Shaping a minibinder against an XRE-family regulator

The starting design is an 84-residue minibinder whose two helices lie against a largely helical target, with hydrophobic side chains along the contact and salt bridges around it. The target is a DNA-binding transcriptional regulator with an XRE-family HTH domain, from Methylomagnum ishizawai.

Target sequence: MFFADGWHARLREERERLGHSQPIFGGFGGVKKQTQIAYEQGKSSPDIEYLQAIEKVGADIFYILTGARMQPQTPAPAPPPPTEEEYSQQEKVIVAKLRMLDPEERDEIEDLVEKVEQAKTARVKVIRRFRKAS

Starting binder sequence: SKRKKKKLEVYRDILKIILRILLKLMKEFKEDFEEDEDEDDEDGFDDDEDIKEAYRDMKKILNEIIQQIIRILQRIEKREKDES

Predicted complex (target, then binder):
């Protein structure tokens, strides 16, 4: 399986696979033509809102970012929110894989995990505020 | 070189897990806030100073993570090219 060079080339590849022009595809992503061109040239990086918007029109954002295609799946309707046990299982997988990395690589991943925890904490604060208002 | 390729695959696998978590978090956040904003034709600005700030903070954190993942994956891809 060929991987195009870099996320910006894969973004262009996905747009072409879906059959859209740059201005039309950028419009689906909520951006102007010039911004779409800059993304595809790698001159600026898309934000998460753009990525989610193009996902809605069929772009494989996992492929764009990682170079690996997600297997096509239609997951069942979402079950209740994950329990602490499900999050702990994902953490165990990450911890086991971290042991295989060099110290610099571990530091980079730990920084990412810390930021993910900050985002989870911010979400919990918002949810708890709505629940307290009841 | 096989050993280096295996390490890079492990590193990429970890980033895939983190990316999946991140995309799930953003989807959940967006659904939470879009439902409120869709209903806020009349009350969108009353309590939205704190909510708007929380959403902005979450978006900022998520975008920092996305940019960092993009940089790391680009570095991994360059290392793979240099090794081939």

Nothing here rests on measured binding, as every structure and outcome is a computed prediction. Each step mutates the working design, meaning the best binder so far.

What happens on changing arginine 12 to glutamine and asparagine 63 to valine? Predicted binding is far weaker, and no reliable bound structure emerges. Binder Arg12 only grazes the target, whereas Asn63 rests on target Asp47 and hydrogen-bonds to the Ile48 backbone. Valine's side chain cannot make that bond, a plausible cause, though neither mutation is tested alone.

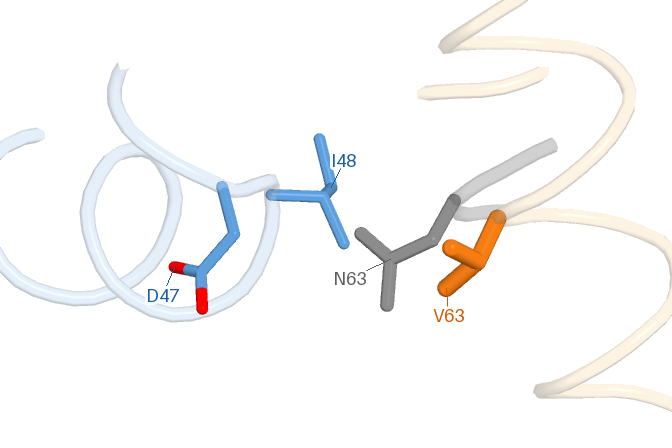
Asparagine 63 to valine, with the old side chain gray, the new one orange, and target Asp47 and Ile48 blue. The close-ups each come from a single predicted structure, whose polar contacts are dashed; the description keeps to bonds found in a majority of the models.

How about leucine 23 to alanine with glutamate 64 to aspartate? The pair is inferior by the score. Alanine gives up leucine's hydrophobic contact with target Ile61, and the aspartate's faint touch on target Lys115 probably offers little in exchange.

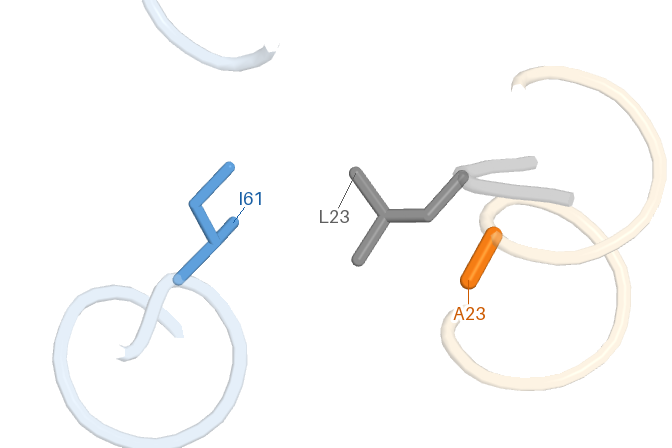
Leucine 23 to alanine, with target Ile61.

What comes of tyrosine 11 to isoleucine, isoleucine 21 to valine and glutamate 77 to arginine? Predicted binding is weaker. Binder Ile11 keeps target Leu101 and Glu105 but loses Ile109 and the hydrogen bond to Glu108. The valine loses contact with target Gln90, and the charge reversal trades a salt bridge with target Arg10 for one with Asp5. Any of these could contribute.

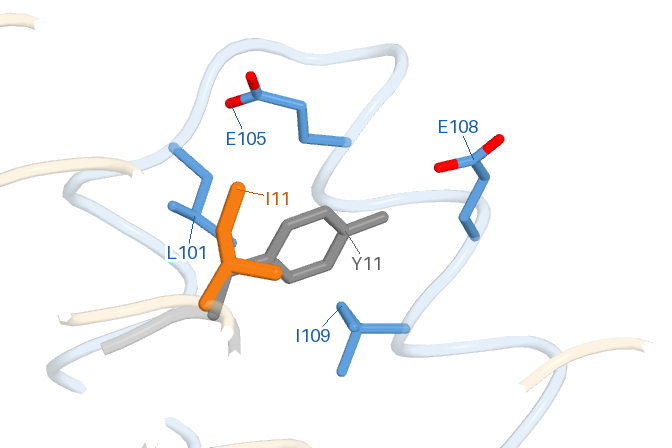
Tyrosine 11 to isoleucine, with target Leu101, Glu105, Glu108 and Ile109.

How do leucine 15 to glutamine and aspartate 32 to glutamate fare? By the score, the result is inferior. The polar glutamine drops leucine's contact with target Ile109. Glutamate keeps the negative charge yet loses the salt bridge to target Arg123, suggesting that side-chain length matters for this pairing.

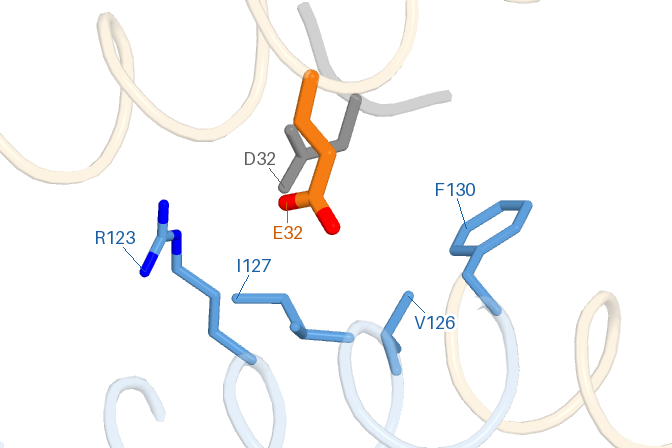
Aspartate 32 to glutamate, near target Arg123, Val126, Ile127 and Phe130.

What about tyrosine 55 to histidine, glutamine 68 to leucine and leucine 73 to glutamine? Together they give weaker predicted binding. Histidine makes no lasting contact. Binder Leu68 stays against target Leu112 but cannot hydrogen-bond to Lys115, and a new bond from binder Gln73 to the target's Thr66 backbone apparently does not compensate.

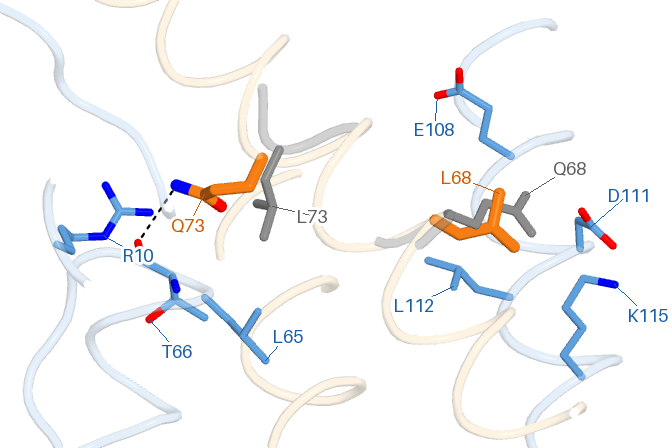
Glutamine 68 to leucine and leucine 73 to glutamine, with target residues including Thr66, Leu112 and Lys115.

What follows from tyrosine 11 to glutamate, leucine 19 to glutamine and phenylalanine 29 to valine? The design is far inferior by the score, and its placement on the target becomes uncertain. Binder Leu19 normally lies against target Phe62 and Leu65, a greasy patch ill suited to glutamine. The new glutamate may also be repelled by target Glu105 and Glu108.

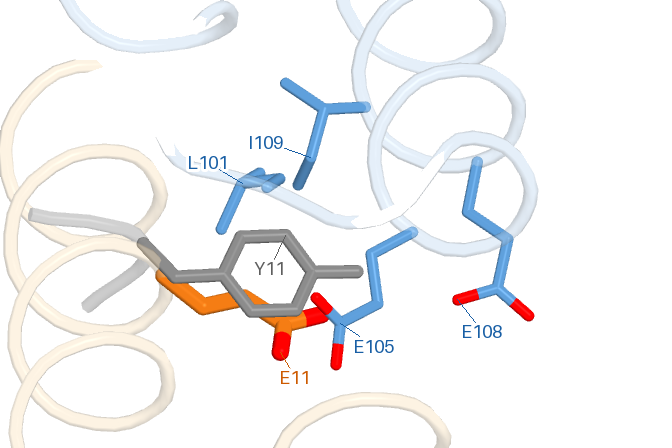
Tyrosine 11 to glutamate, with target Leu101, Glu105, Glu108 and Ile109.

Where do isoleucine 14 to leucine and methionine 58 to valine lead? Predicted binding is stronger, and both mutations enter the working design, unchanged until now. Binder Leu14 keeps target Lys97, Leu98 and Leu101 but leaves Ile109, while binder Val58 keeps target Ala122 but leaves Arg123. Elsewhere, binder Lys6, Leu25 and Asn63 gain packing against target Met100, Ala119 and Ile48, respectively. The helices may settle better, but the mutated residues' own contacts do not explain the gain.

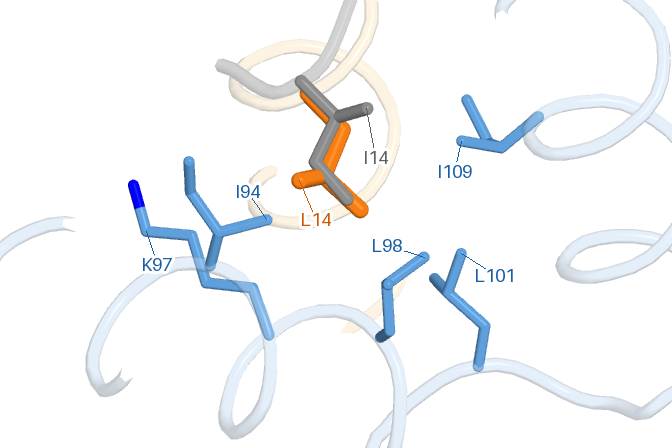
Isoleucine 14 to leucine, among target Ile94, Lys97, Leu98, Leu101 and Ile109.

What is the effect of tyrosine 11 to phenylalanine, leucine 25 to alanine and isoleucine 66 to valine? This step is inferior by the score to the new working design. Phenylalanine preserves the ring's packing without the hydrogen bond to target Glu108. Alanine loses target Ala119 and Lys120, and valine only brushes target Leu51 while losing Leu65, so reduced hydrophobic bulk is a likely cost.

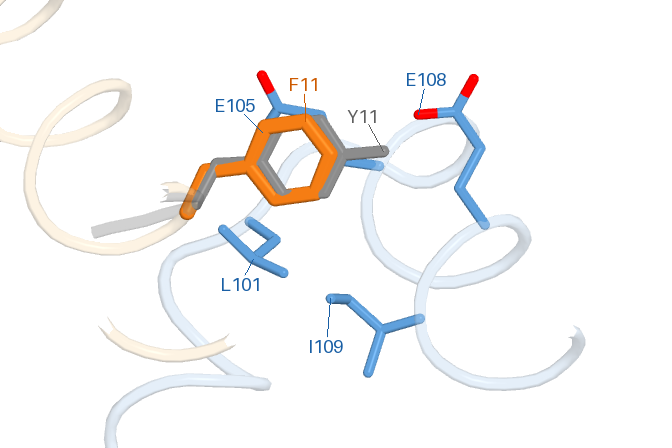
Tyrosine 11 to phenylalanine, with target Leu101, Glu105, Glu108 and Ile109.

How does the binder take isoleucine 18 to valine, leucine 23 to glutamate and isoleucine 70 to leucine? Its predicted binding is far weaker. Valine keeps target Leu112 but loses Ile109 and Val113, while the new leucine adds target Ser45 and Pro46. Glutamate puts a charge against target Phe62, and binder Lys16, Leu19 and Arg20 all lose that ring, which may explain much of the drop.

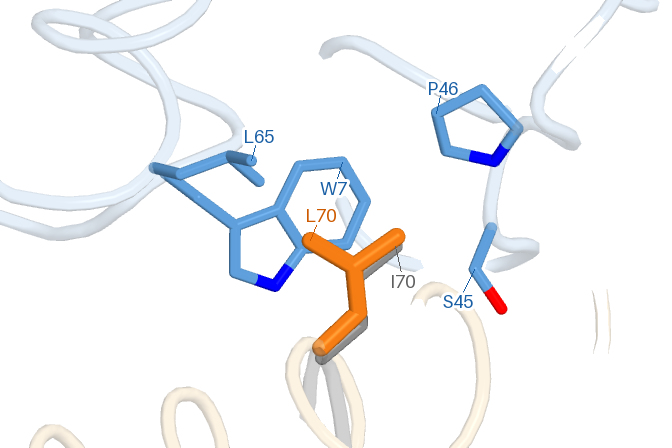
Isoleucine 70 to leucine, with target Trp7, Ser45, Pro46 and Leu65.

What about leucine 14 to aspartate with arginine 75 to tryptophan? By the score this is far inferior, with no dependable model of the complex. Aspartate would bring a charge against the target's hydrophobic Leu98 and Leu101, and tryptophan cannot keep the salt bridge to target Glu108. Either could be responsible.

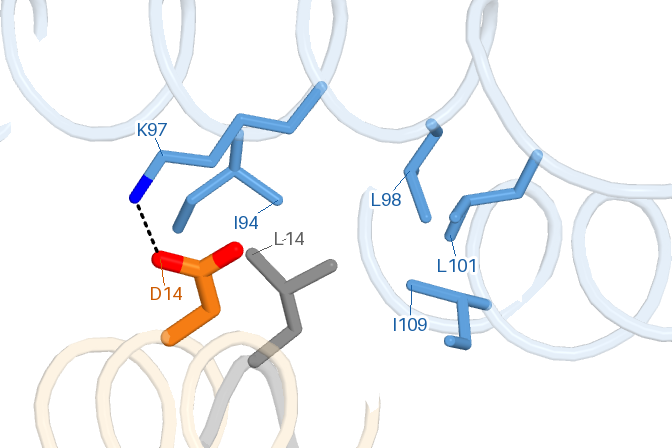
Leucine 14 to aspartate, among target Ile94, Lys97, Leu98, Leu101 and Ile109.

What results from aspartate 48 to glutamate, glutamine 67 to serine and glutamine 74 to tyrosine? Predicted binding is weaker. Binder position 48 makes no stable contact either way, and tyrosine lies against target Trp7 as glutamine does. The likelier cost is the short serine, which loses the hydrogen bond to the target's Pro46 backbone.

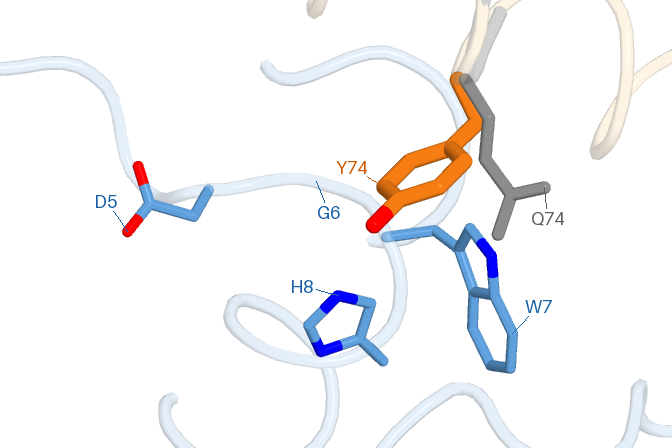
Glutamine 74 to tyrosine, near target Asp5, Gly6, Trp7 and His8.

How do phenylalanine 45 to methionine, asparagine 63 to glycine and glutamine 74 to lysine turn out? Predicted binding is far weaker, and the binder cannot be placed with confidence. Its loop residue Phe45 has no regular target contact to lose. Glycine removes the side chain that bonds to target Ile48 and may loosen the helix, while lysine could be unwelcome near target Arg10.

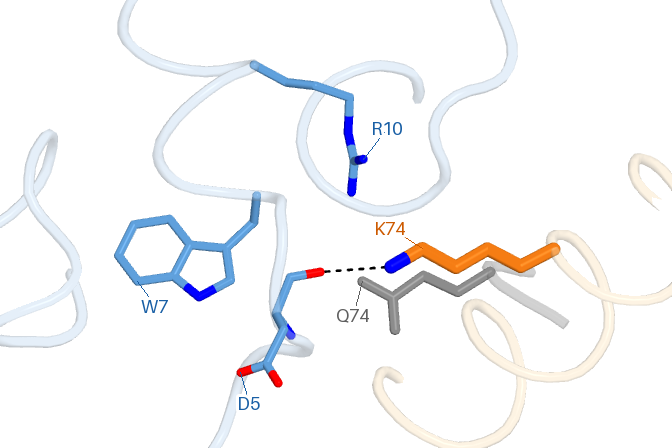
Glutamine 74 to lysine, near target Asp5, Trp7 and Arg10.

What happens with lysine 16 to asparagine, aspartate 32 to alanine and lysine 81 to arginine? The combination is inferior by the score. Asparagine keeps target Phe62 but loses Thr66, and arginine gains a contact with target Asp5. Alanine still touches target Ile127 but forfeits the Arg123 salt bridge, as glutamate does at this position, which hints that the bridge is useful.

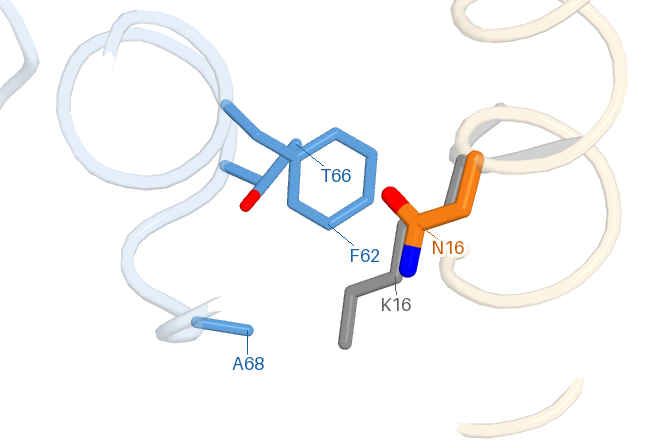
Lysine 16 to asparagine, with target Phe62, Thr66 and Ala68.

What comes of leucine 19 to lysine, alanine 54 to asparagine and isoleucine 65 to phenylalanine? The step is far inferior by the score and yields no trustworthy bound arrangement. Lysine would bring charge to target Phe62 and Leu65, asparagine would set a polar group beside target Val126, and phenylalanine might crowd target Lys115 and Val116. Their effects cannot be separated.

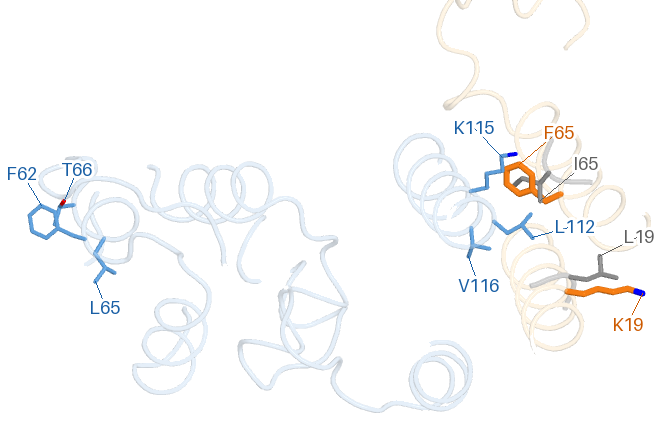
Isoleucine 65 to phenylalanine and leucine 19 to lysine, with target residues including Phe62, Leu65, Lys115 and Val116.

How about aspartate 36 to phenylalanine with alanine 54 to methionine? The pair is superior by the score and joins the working design. Phenylalanine covers target Ile127 as well as Phe130, and methionine reaches beyond target Val126 to Lys125 and Arg129. Binder Glu39 also gains target Phe130. Larger nonpolar side chains seem to suit this end of the target helix.

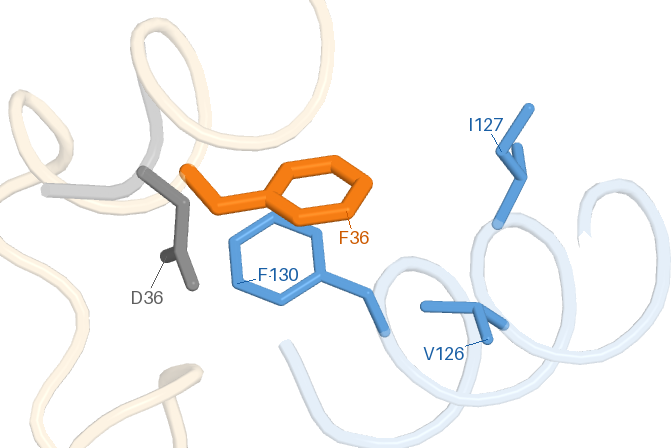
Aspartate 36 to phenylalanine, with target Val126, Ile127 and Phe130.

What follows from tyrosine 11 to alanine, tyrosine 55 to phenylalanine and glutamine 74 to alanine? Predicted binding is stronger, and all three are kept. Binder Ala11 only skims target Leu101 and Ile109, without the bond to Glu108, and binder Ala74 leaves target Trp7. However, phenylalanine settles onto target Val126, and binder Val10, Ile17 and Glu35 gain target Leu101, Lys97 and Phe130, respectively. These gains may outweigh the losses, and the tyrosine's hydrogen bond appears dispensable.

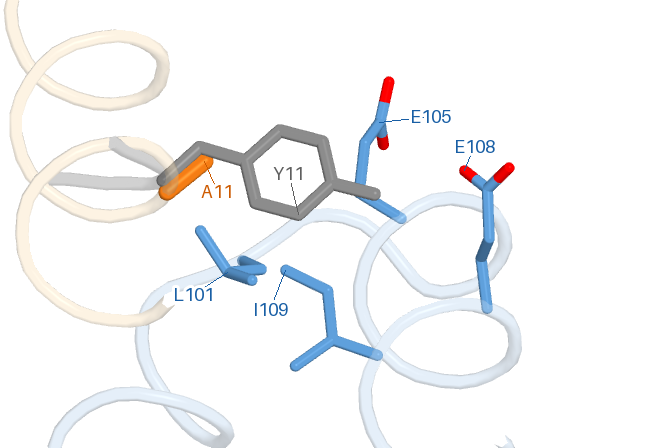
Tyrosine 11 to alanine, with target Leu101, Glu105, Glu108 and Ile109.

That design is the best overall, with far stronger predicted binding than the start and a confidently modelled interface. It carries Ala11, Leu14, Phe36, Met54, Phe55, Val58 and Ala74.

Final binder sequence: SKRKKKKLEVARDLLKIILRILLKLMKEFKEDFEEFEDEDDEDGFDDDEDIKEMFRDVKKILNEIIQQIIRILARIEKREKDES

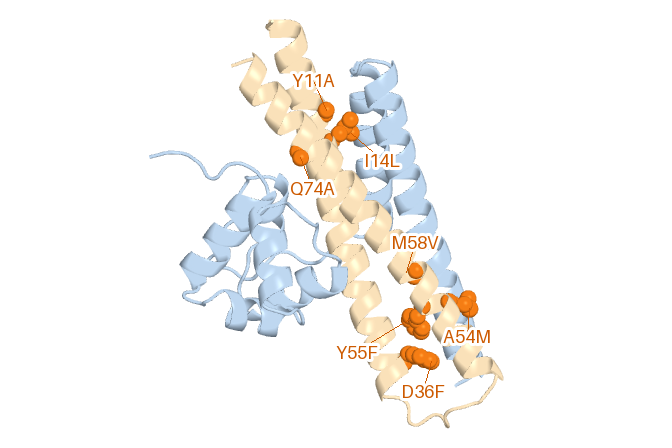
The final complex, with the target pale blue, the binder pale orange and side chains that differ from the start as orange spheres.

What does this target want from a binder? The predictions favor aliphatic side chains at binder positions 14, 18, 25 and 65, along the target stretch from Leu98 to Lys120, and at binder positions 19, 23 and 66, against target Phe62, Leu65 and Leu51. They also favor large nonpolar residues at binder positions 36, 54 and 55, around target Val126 and Phe130. Valine serves at binder position 58, and alanine suffices at 11 and 74.

Among polar contacts, they favor binder Asn63 and Gln67 bonding to the target backbone, binder Gln68 bonding to target Lys115, and binder Asp32 pairing with target Arg123. They disfavor charged or polar residues at binder positions 14, 19 and 23, trimming at 18, 23, 25 and 66, and replacing Asn63. Because every step combines mutations, each preference for a single position remains an inference.